The target is an ATPase from Actinomycetes, possibly a single domain of it.

Target sequence: MNGGELSVTTPGEREIVLTRSFDAPRHLVFRALTTPELLKRWLGARGWNLVGCEIDLRVGGRWRFVHRGPDGSEMAHGGVYQEVIEPSRLIYTEMFDNQSYEGESLITQLLVEERGMTTLTSSVLYASQEARDTVLQYPMARGVSQSYERLDTVLADLRNRQGDTT

Starting minibinder sequence: SEEDTEEEKKLKKLIHPLLLMGMDLYAALGDDDDDDDEDEIREAIEEVMRMIAAARKALERLERAR

This is the structural model for those sequences.
């Protein structure tokens, strides 16, 4: 069974919601979202590397990712965890260095498992409609889809190592 | 410095979108498209990278002039 297809929707004026299903139990998806060693294997658009990845996985803990492109350009972002419910839900803030729109965003990641498949819903709430509309001017789906395809591979590897836990 | 001028704020606001455009262009490179599309994508990448370099150079000059 192949992985799901990325869906990007805008249900509210300040929201962008990304949905993707994975052929793995949700505790593995949660690990892949929260473990720096794993994140470095899958997160990022083609040609960009996650060169910095810090996660203090607790309420009030900070996170920070630094991506580096082929020309040496860096893009960094980070925030604060507001809720950590393993293995089903994360809530955290996000700001980009040199962010082109005003205000923090709030990201909710929800993991729902059915029949050995996990659906990840990532809901991004922006500070205003203007901020959300600014983000929509730039295509994101291709890079996110490429990252999630690599995540499929990471999850398959993790599942094979856990063959005893059916 | 402690606060950016309005001109500095404008330049910083250009860099982030240019980085996002660059990331998407690199993501498009090597898709299942024709080889002809690849040349156009590489040209667009070069243009975006020149724009980022120019914006950073202008920002550096403004910061020195303060």
């Amino acid at each position: 069974m192949n992985g799901g297809e990325l869906s990007v929707t805008t249900p509210g004026e300040r929201e962008i919601v990304l949905t993707r299903s994975f052929d793995a139990p949700r505790h593995l998806v949660f690990r892949a979202l929260t473990t720096p060693e794993l994140l470095k294997r899958w997160l990022g658009a083609r040609g960009w590397n996650l060169v910095g990845c810090e996660i203090d996985l607790r309420v009030g803990g900070r996170w920070r990712f630094v991506h580096r492109g082929p020309d040496g350009s860096e893009m960094a972002h980070g925030g604060v965890y507001q809720e950590v419910i393993e293995p089903s839900r994360l809530i955290y803030t996000e700001m980009f260095d040199n962010q082109s729109y005003e205000g923090e965003s709030l990201i909710t990641q929800l993991l729902v498992e059915e029949r050995g498949m996990t659906t990840l819903t990532s809901s991004v709430l922006y500070a205003s409609q203007e901020a959300r509309d600014t983000v929509l001017q730039y295509p994101m789906a291709r890079g996110v889809s490429q990252s999630y395809e690599r995540l499929d591979t990471v999850l398959a590897d993790l599942r094979n190592r856990q063959g005893d836990t059916t | 410095s402690e606060e950016d001028t309005e001109e500095e704020k404008k330049l910083k606001k250009l860099i982030h979108p240019l980085l996002l455009m660059g990331m998407d262009l690199y993501a498009a490179l090597g898709d299942d498209d024709d080889d002809d599309d690849e040349d156009e994508i590489r040209e667009a990448i070069e243009e975006v990278m020149r724009m980022i370099a120019a914006a950073r150079k202008a920002l550096e000059r403004l910061e020195r002039a303060r």

The structures and the direction of each change in binding came from computation, and no measurement confirmed them.

The first design put tryptophan in place of Leu19 in the binder's first helix and valine in place of Ile52 in its second. It ranked far lower than the starting sequence, which remained the running best. Leu19 had rested against the target's Trp48, while Ile52 only grazed Ser73. The mutant could not be placed reliably on the target. The bulky indole may have crowded the interface, but neither mutation was tested alone.

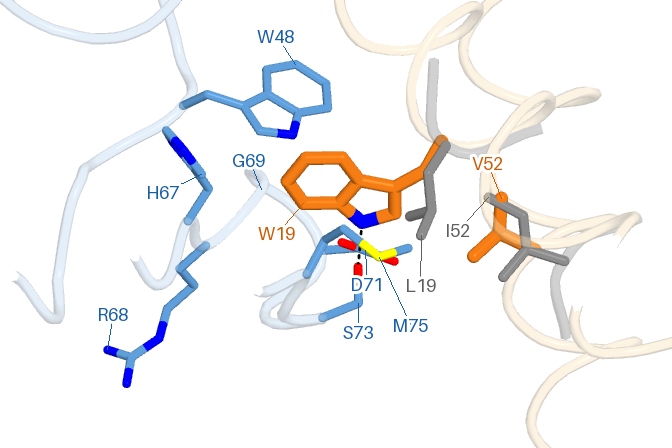
Tryptophan at 19 and valine at 52 near Trp48, Ser73 and Met75, with old side chains gray, new ones orange and target residues blue. Each close-up shows one of several predicted models, with close polar atoms joined by dashes; some don't hold up in repeat predictions, and the text doesn't count them.

Glutamine in place of Lys12, with aspartate in place of Tyr26, also scored far below the start. These first-helix residues had lain against the target's Asn98 and Pro70, respectively, and no dependable bound structure emerged without them. Aromatic rings pack well against proline and a short carboxylate is a poor substitute, though the loss of the lysine could have mattered as much.

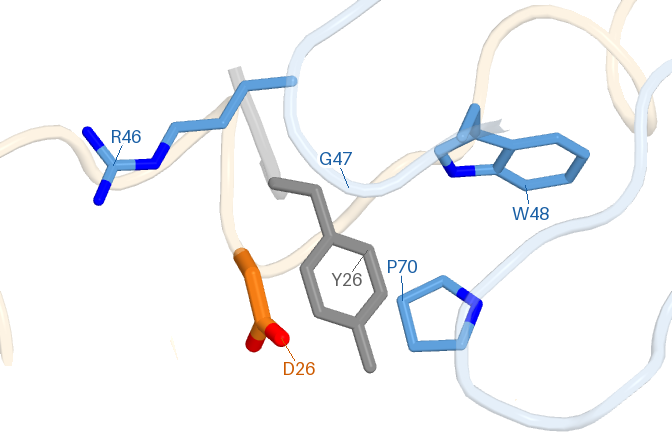
Aspartate at 26, with the variant laid onto the earlier design's pose, near the target's Arg46, Trp48 and Pro70.

In the second helix, glutamate in place of Met49 and leucine in place of Ala58 were together predicted to improve binding, and this design became the running best. Like the methionine, Glu49 lay against the target's Asp71, now bringing two negative charges close together. Position 58 had no lasting contact with the target in either form. The binder's His16 gained packing against Ser100, but the contacts at the mutated sites did not explain the improvement.

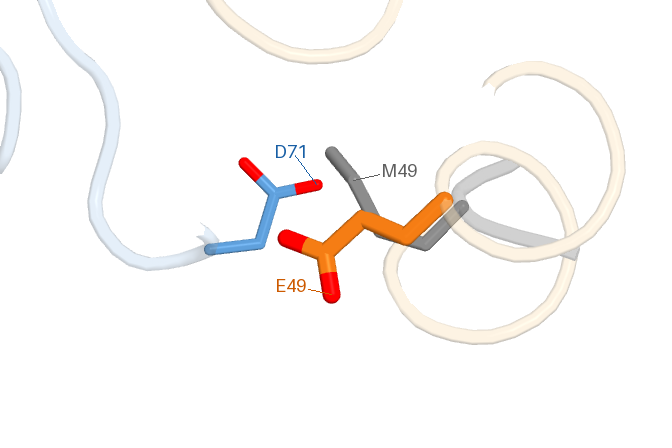
Glutamate in place of Met49, beside the target's Asp71.

With glutamate in place of Ala28 and asparagine in place of Asp31, predicted binding was essentially unchanged, and neither was kept. Glu28 retained the alanine's packing against the target's Arg142 and added a salt bridge to it. Asp31 had brushed Arg142 and Gln146, whereas Asn31 brushed only the arginine. Moving a negative charge along the first helix thus brought no net benefit.

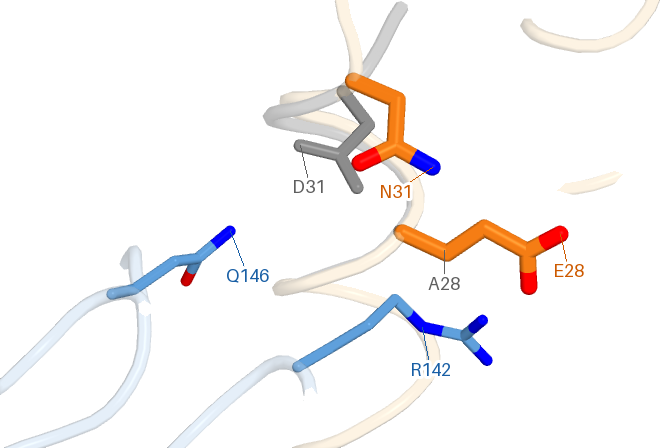
Glutamate at 28 and asparagine at 31, with the target's Arg142 and Gln146.

Valine in place of Lys12 and isoleucine in place of Ala28 had a strongly negative predicted effect. The old residues had touched the target's Asn98 and Arg142, respectively, but the mutant's position on the target was uncertain. Both new side chains branch at the beta carbon, which helices tend to disfavor. This was also the second large drop involving Lys12, again with another mutation present.

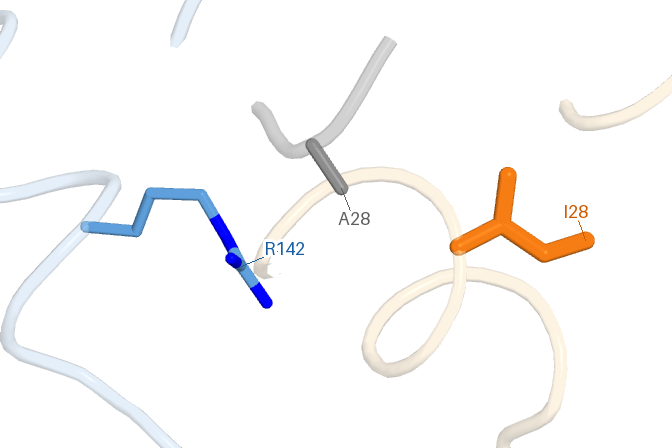
Isoleucine at 28 near the target's Arg142, with the variant laid onto the earlier design's pose.

Lysine in place of Ala28, on its own, scored level with the running best and was not adopted. It lay against the target's Arg142 as alanine had, despite their shared positive charge. Since glutamate had also been accommodated, charge seemed to matter little here, perhaps because long, flexible side chains can turn their tips toward water.

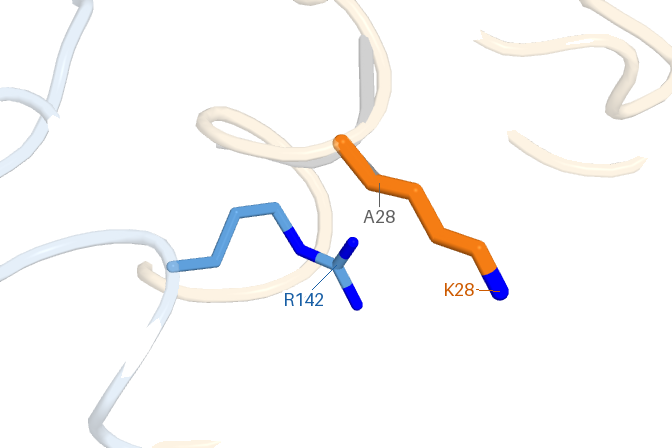
Lysine in place of Ala28, next to the target's Arg142.

Lysine in place of Pro17 left the ranking about where it was, so the proline stayed. Both residues packed against the target's Ser100 and Tyr138. Nearby, the binder's His16 gained hydrogen bonding to Ser100, including its backbone, and Leu19 recovered a contact with Trp48. These additions did not translate into a predicted gain.

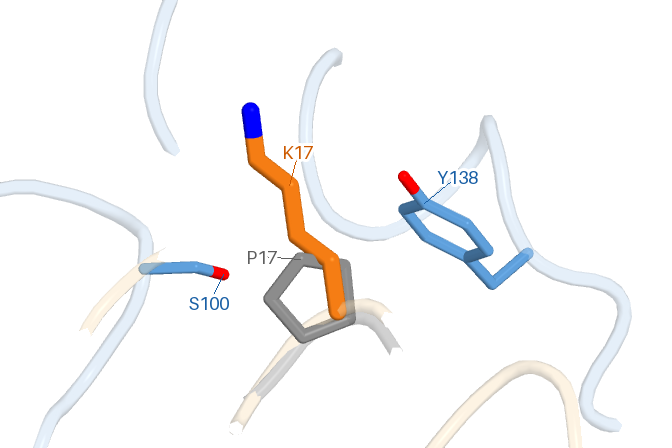
Lysine in place of Pro17, with the target's Ser100 and Tyr138.

Predicted binding was weaker with arginine in place of Leu19, and the mutation was dropped. In the running best, the leucine sat against the target's Met75. Arginine kept that contact, reached Ser73 and hydrogen-bonded to the backbone of Glu74. The binder's Tyr26 also picked up contacts with Arg46 and Gly47, while His16 lost its packing on Ser100. A long, charged side chain probably suited this nonpolar spot less well than compact leucine, whatever contacts it added.

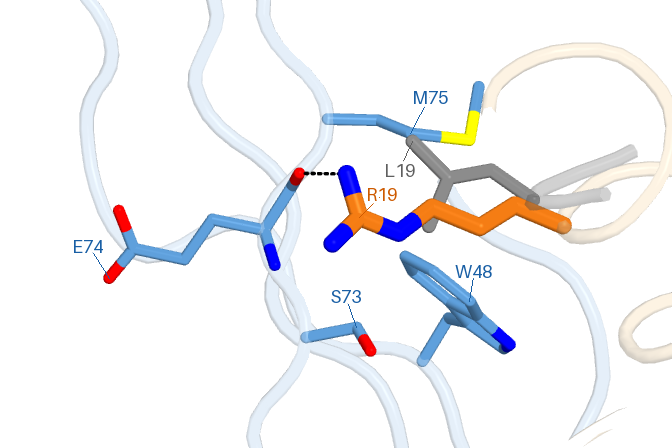
Arginine in place of Leu19, among the target's Trp48, Ser73, Glu74 and Met75.

A design with histidine in place of both Pro17 and Ile52 ranked lower than the running best. His17 held on to the target's Tyr138 but not Ser100, and His52 formed a hydrogen bond to Ser73, which isoleucine had scarcely reached. The binder's Leu19 and Tyr26 gained packing, but His16 lost touch with Gln99. Disturbance around His16 may have contributed, although the decline could not be assigned to either mutation.

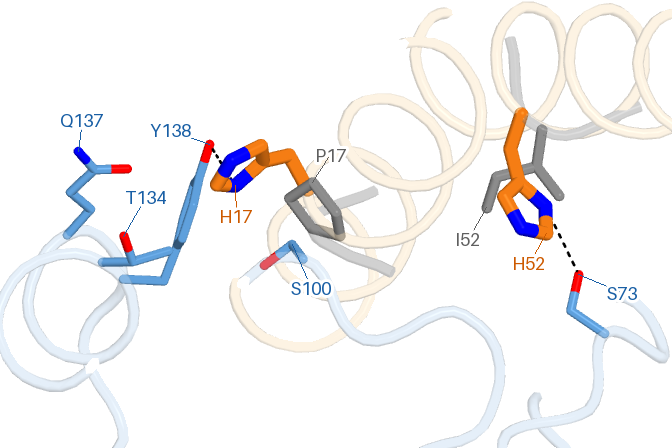
Histidines at 17 and 52, with the target's Ser73, Ser100 and Tyr138.

Tryptophan in place of Gly22, in the first helix, was predicted to impair binding and was not kept. Glycine had made only glancing contact with the target's Trp48, while the indole spread across Trp48, Pro70, Asp71 and Ser73. The binder's Glu49 lost its contact with Asp71. The ring may have wedged the surfaces apart where little room was available.

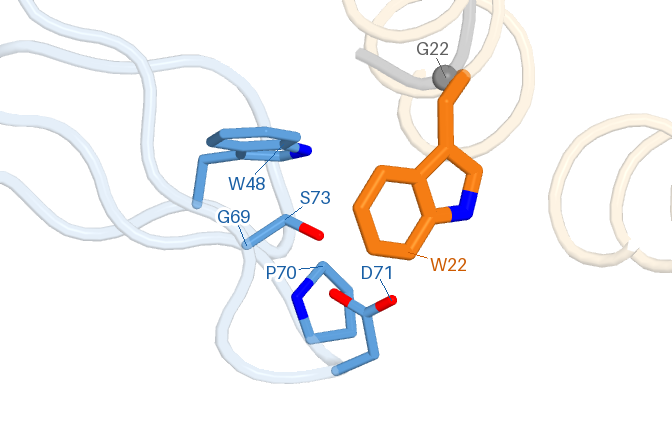
Tryptophan in place of Gly22, near the target's Trp48, Pro70, Asp71 and Ser73.

Glutamate in place of Met21, together with serine in place of Asp24, scored above the running best and replaced it. Glu21 lay against the target's Tyr138, as methionine had. Asp24 had packed on Pro139 and formed a salt bridge with Arg142; the smaller serine instead hydrogen-bonded to the backbone of Pro139. The binder's Asp31 took up a salt bridge with Arg142, and His16 traded packing on Ser100 for a hydrogen bond to its backbone. Serine may have let the helix sit more comfortably, but the credit belonged to the pair.

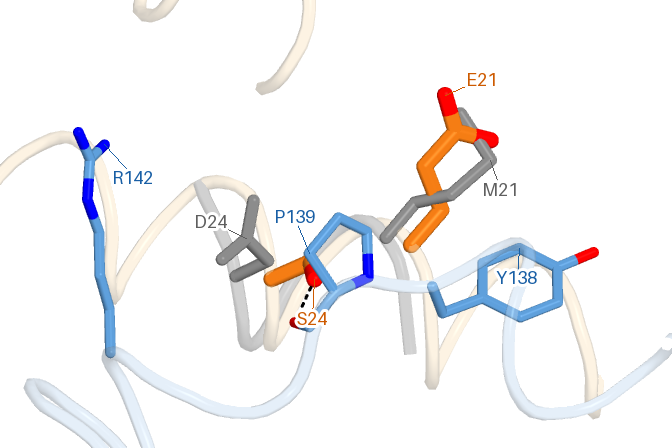
Glutamate at 21 and serine at 24, with the target's Tyr138, Pro139 and Arg142.

The predicted effect of methionine in place of Leu20 was neutral, and leucine was retained. Methionine touched the same target residues, Met75 and Tyr138, as might be expected of a similarly sized nonpolar side chain. The binder's His16 gained contact with Asn98 but gave up its hydrogen bond to the Ser100 backbone.

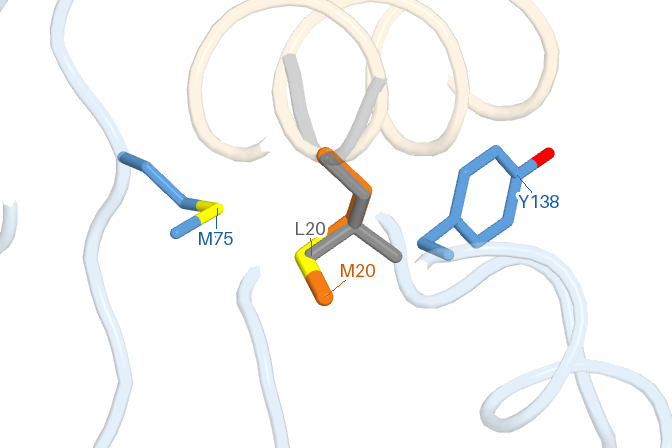
Methionine in place of Leu20, with the target's Met75 and Tyr138.

With lysine in place of His16 and methionine back in place of Glu21, the design ranked far lower. His16 had nestled against the target's Met75, Phe96 and Gln99 and hydrogen-bonded to the Ser100 backbone, while Glu21 had touched Tyr138. The mutant had no reliable binding mode. Because earlier designs had docked well with Met21, losing the histidine was the likelier cause: a flexible, charged lysine cannot readily mimic a flat ring that both packs and hydrogen-bonds.

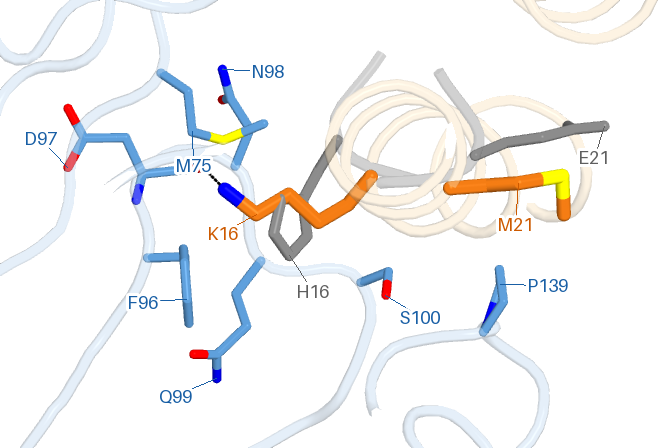
Lysine at 16 and methionine at 21, with target residues including Met75, Phe96, Ser100 and Pro139.

Arginine in place of Lys12 and phenylalanine in place of Leu19 made predicted binding much weaker. Arg12 preserved the contact with the target's Asn98, and Phe19 extended beyond Met75 to Trp48, Ser73 and Glu74. The binder's Lys13 gained packing on Ser100, but Leu20 came away from Met75 and Ala28 from Arg142. A larger residue at 19 may have levered the helix out of place, consistent with the tryptophan and arginine results, though Arg12 could not be ruled out.

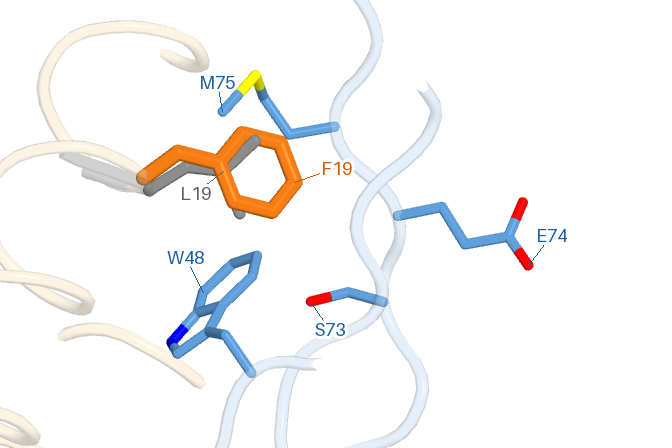
Phenylalanine in place of Leu19, among the target's Trp48, Ser73, Glu74 and Met75.

Lysine in place of Pro17 was tried again, now alongside Glu21 and Ser24. The predicted effect was positive, and this became the running best. Lys17 kept the proline's contact with the target's Tyr138 but left Ser100. The binder's Lys13 gained packing on Ser100 and a salt bridge with Glu102, and His16 reached Asn98. Removing proline can relax a helix, and lysine could pair with Glu21 one turn away. Such pairing was only a possibility, but it would fit the mutation having been neutral with Met21.

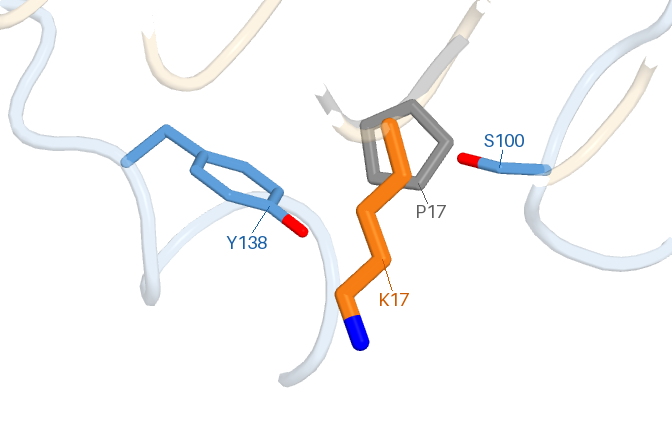
Lysine in place of Pro17, beside the target's Ser100 and Tyr138.

On this new background, methionine in place of Leu20 again scored about the same as the running best and was not carried forward. Leucine had spanned the target's Met75 and Tyr138, whereas methionine now touched only the tyrosine. Either nonpolar residue appeared adequate, even with the Met75 contact gone.

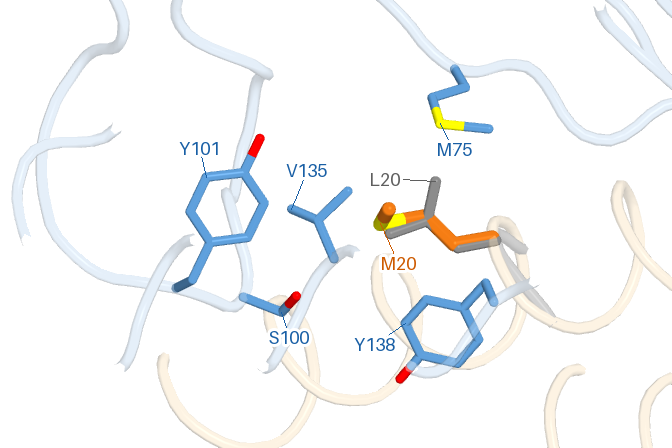
Methionine in place of Leu20, with target residues including Met75, Val135 and Tyr138.

Valine in place of Asp34, in the loop between the binder's helices, made no appreciable difference to predicted binding, so aspartate remained. The aspartate had no persistent target contact, and valine just skimmed Arg142, while the binder's Ser24 lost its packing on Tyr138. The position was probably too peripheral to contribute much.

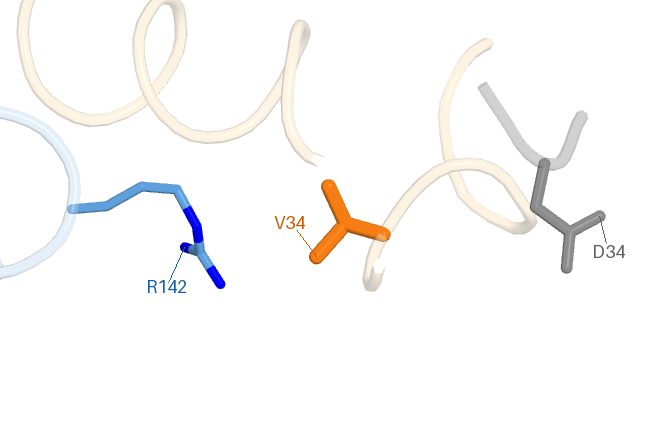
Valine in place of Asp34 near the target's Arg142, with the old binder laid onto the new pose.

The best design overall carried Lys17, Glu21, Ser24, Glu49 and Leu58. It ranked far higher than the start, and its interface was modelled with confidence.

Final sequence: SEEDTEEEKKLKKLIHKLLLEGMSLYAALGDDDDDDDEDEIREAIEEVERMIAAARKLLERLERAR

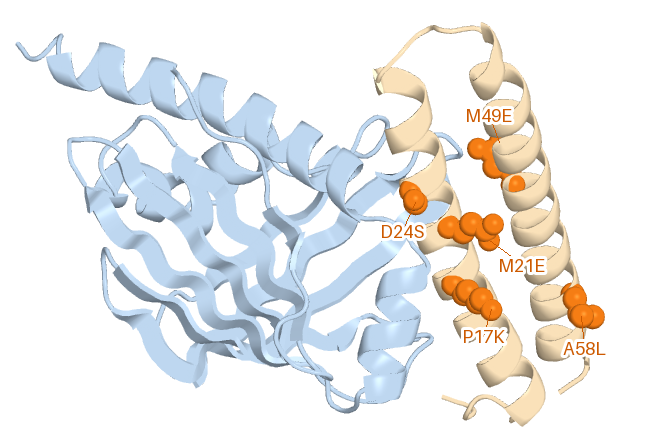
The final complex, with the target pale blue, the binder pale orange and side chains that differ from the start as orange spheres.

The predictions favored a binder that lays its first helix across the target's Trp48, Met75 and Tyr138. Histidine at 16 appeared to be an anchor, packing against Met75, Phe96 and the loop from Asn98 to Ser100 while hydrogen-bonding to Ser100. The nonpolar core was best served by leucine at 19 and by leucine or methionine at 20. Met23, never varied, also covered Trp48 and Met75, and Tyr26 rested on Pro70.

Around that core, the preferred combination was lysine at 17 and glutamate at 21 against the target's Tyr138, with a small serine at 24 bonding to the Pro139 backbone. At the edges, the binder's Lys13 and Asp31 paired with the target's Glu102 and Arg142, and Arg56 hydrogen-bonded to Ser73. Glu49 and Leu58 were favored together, for no evident structural reason. Position 28 tolerated either charge, and the change at 34 mattered little.

The predictions argued against larger side chains at 19 and a bulky ring at 22, even when these added contacts. They also suggested caution with Lys12, His16 and Tyr26: every design that replaced one of them ranked far lower, although each carried a second mutation.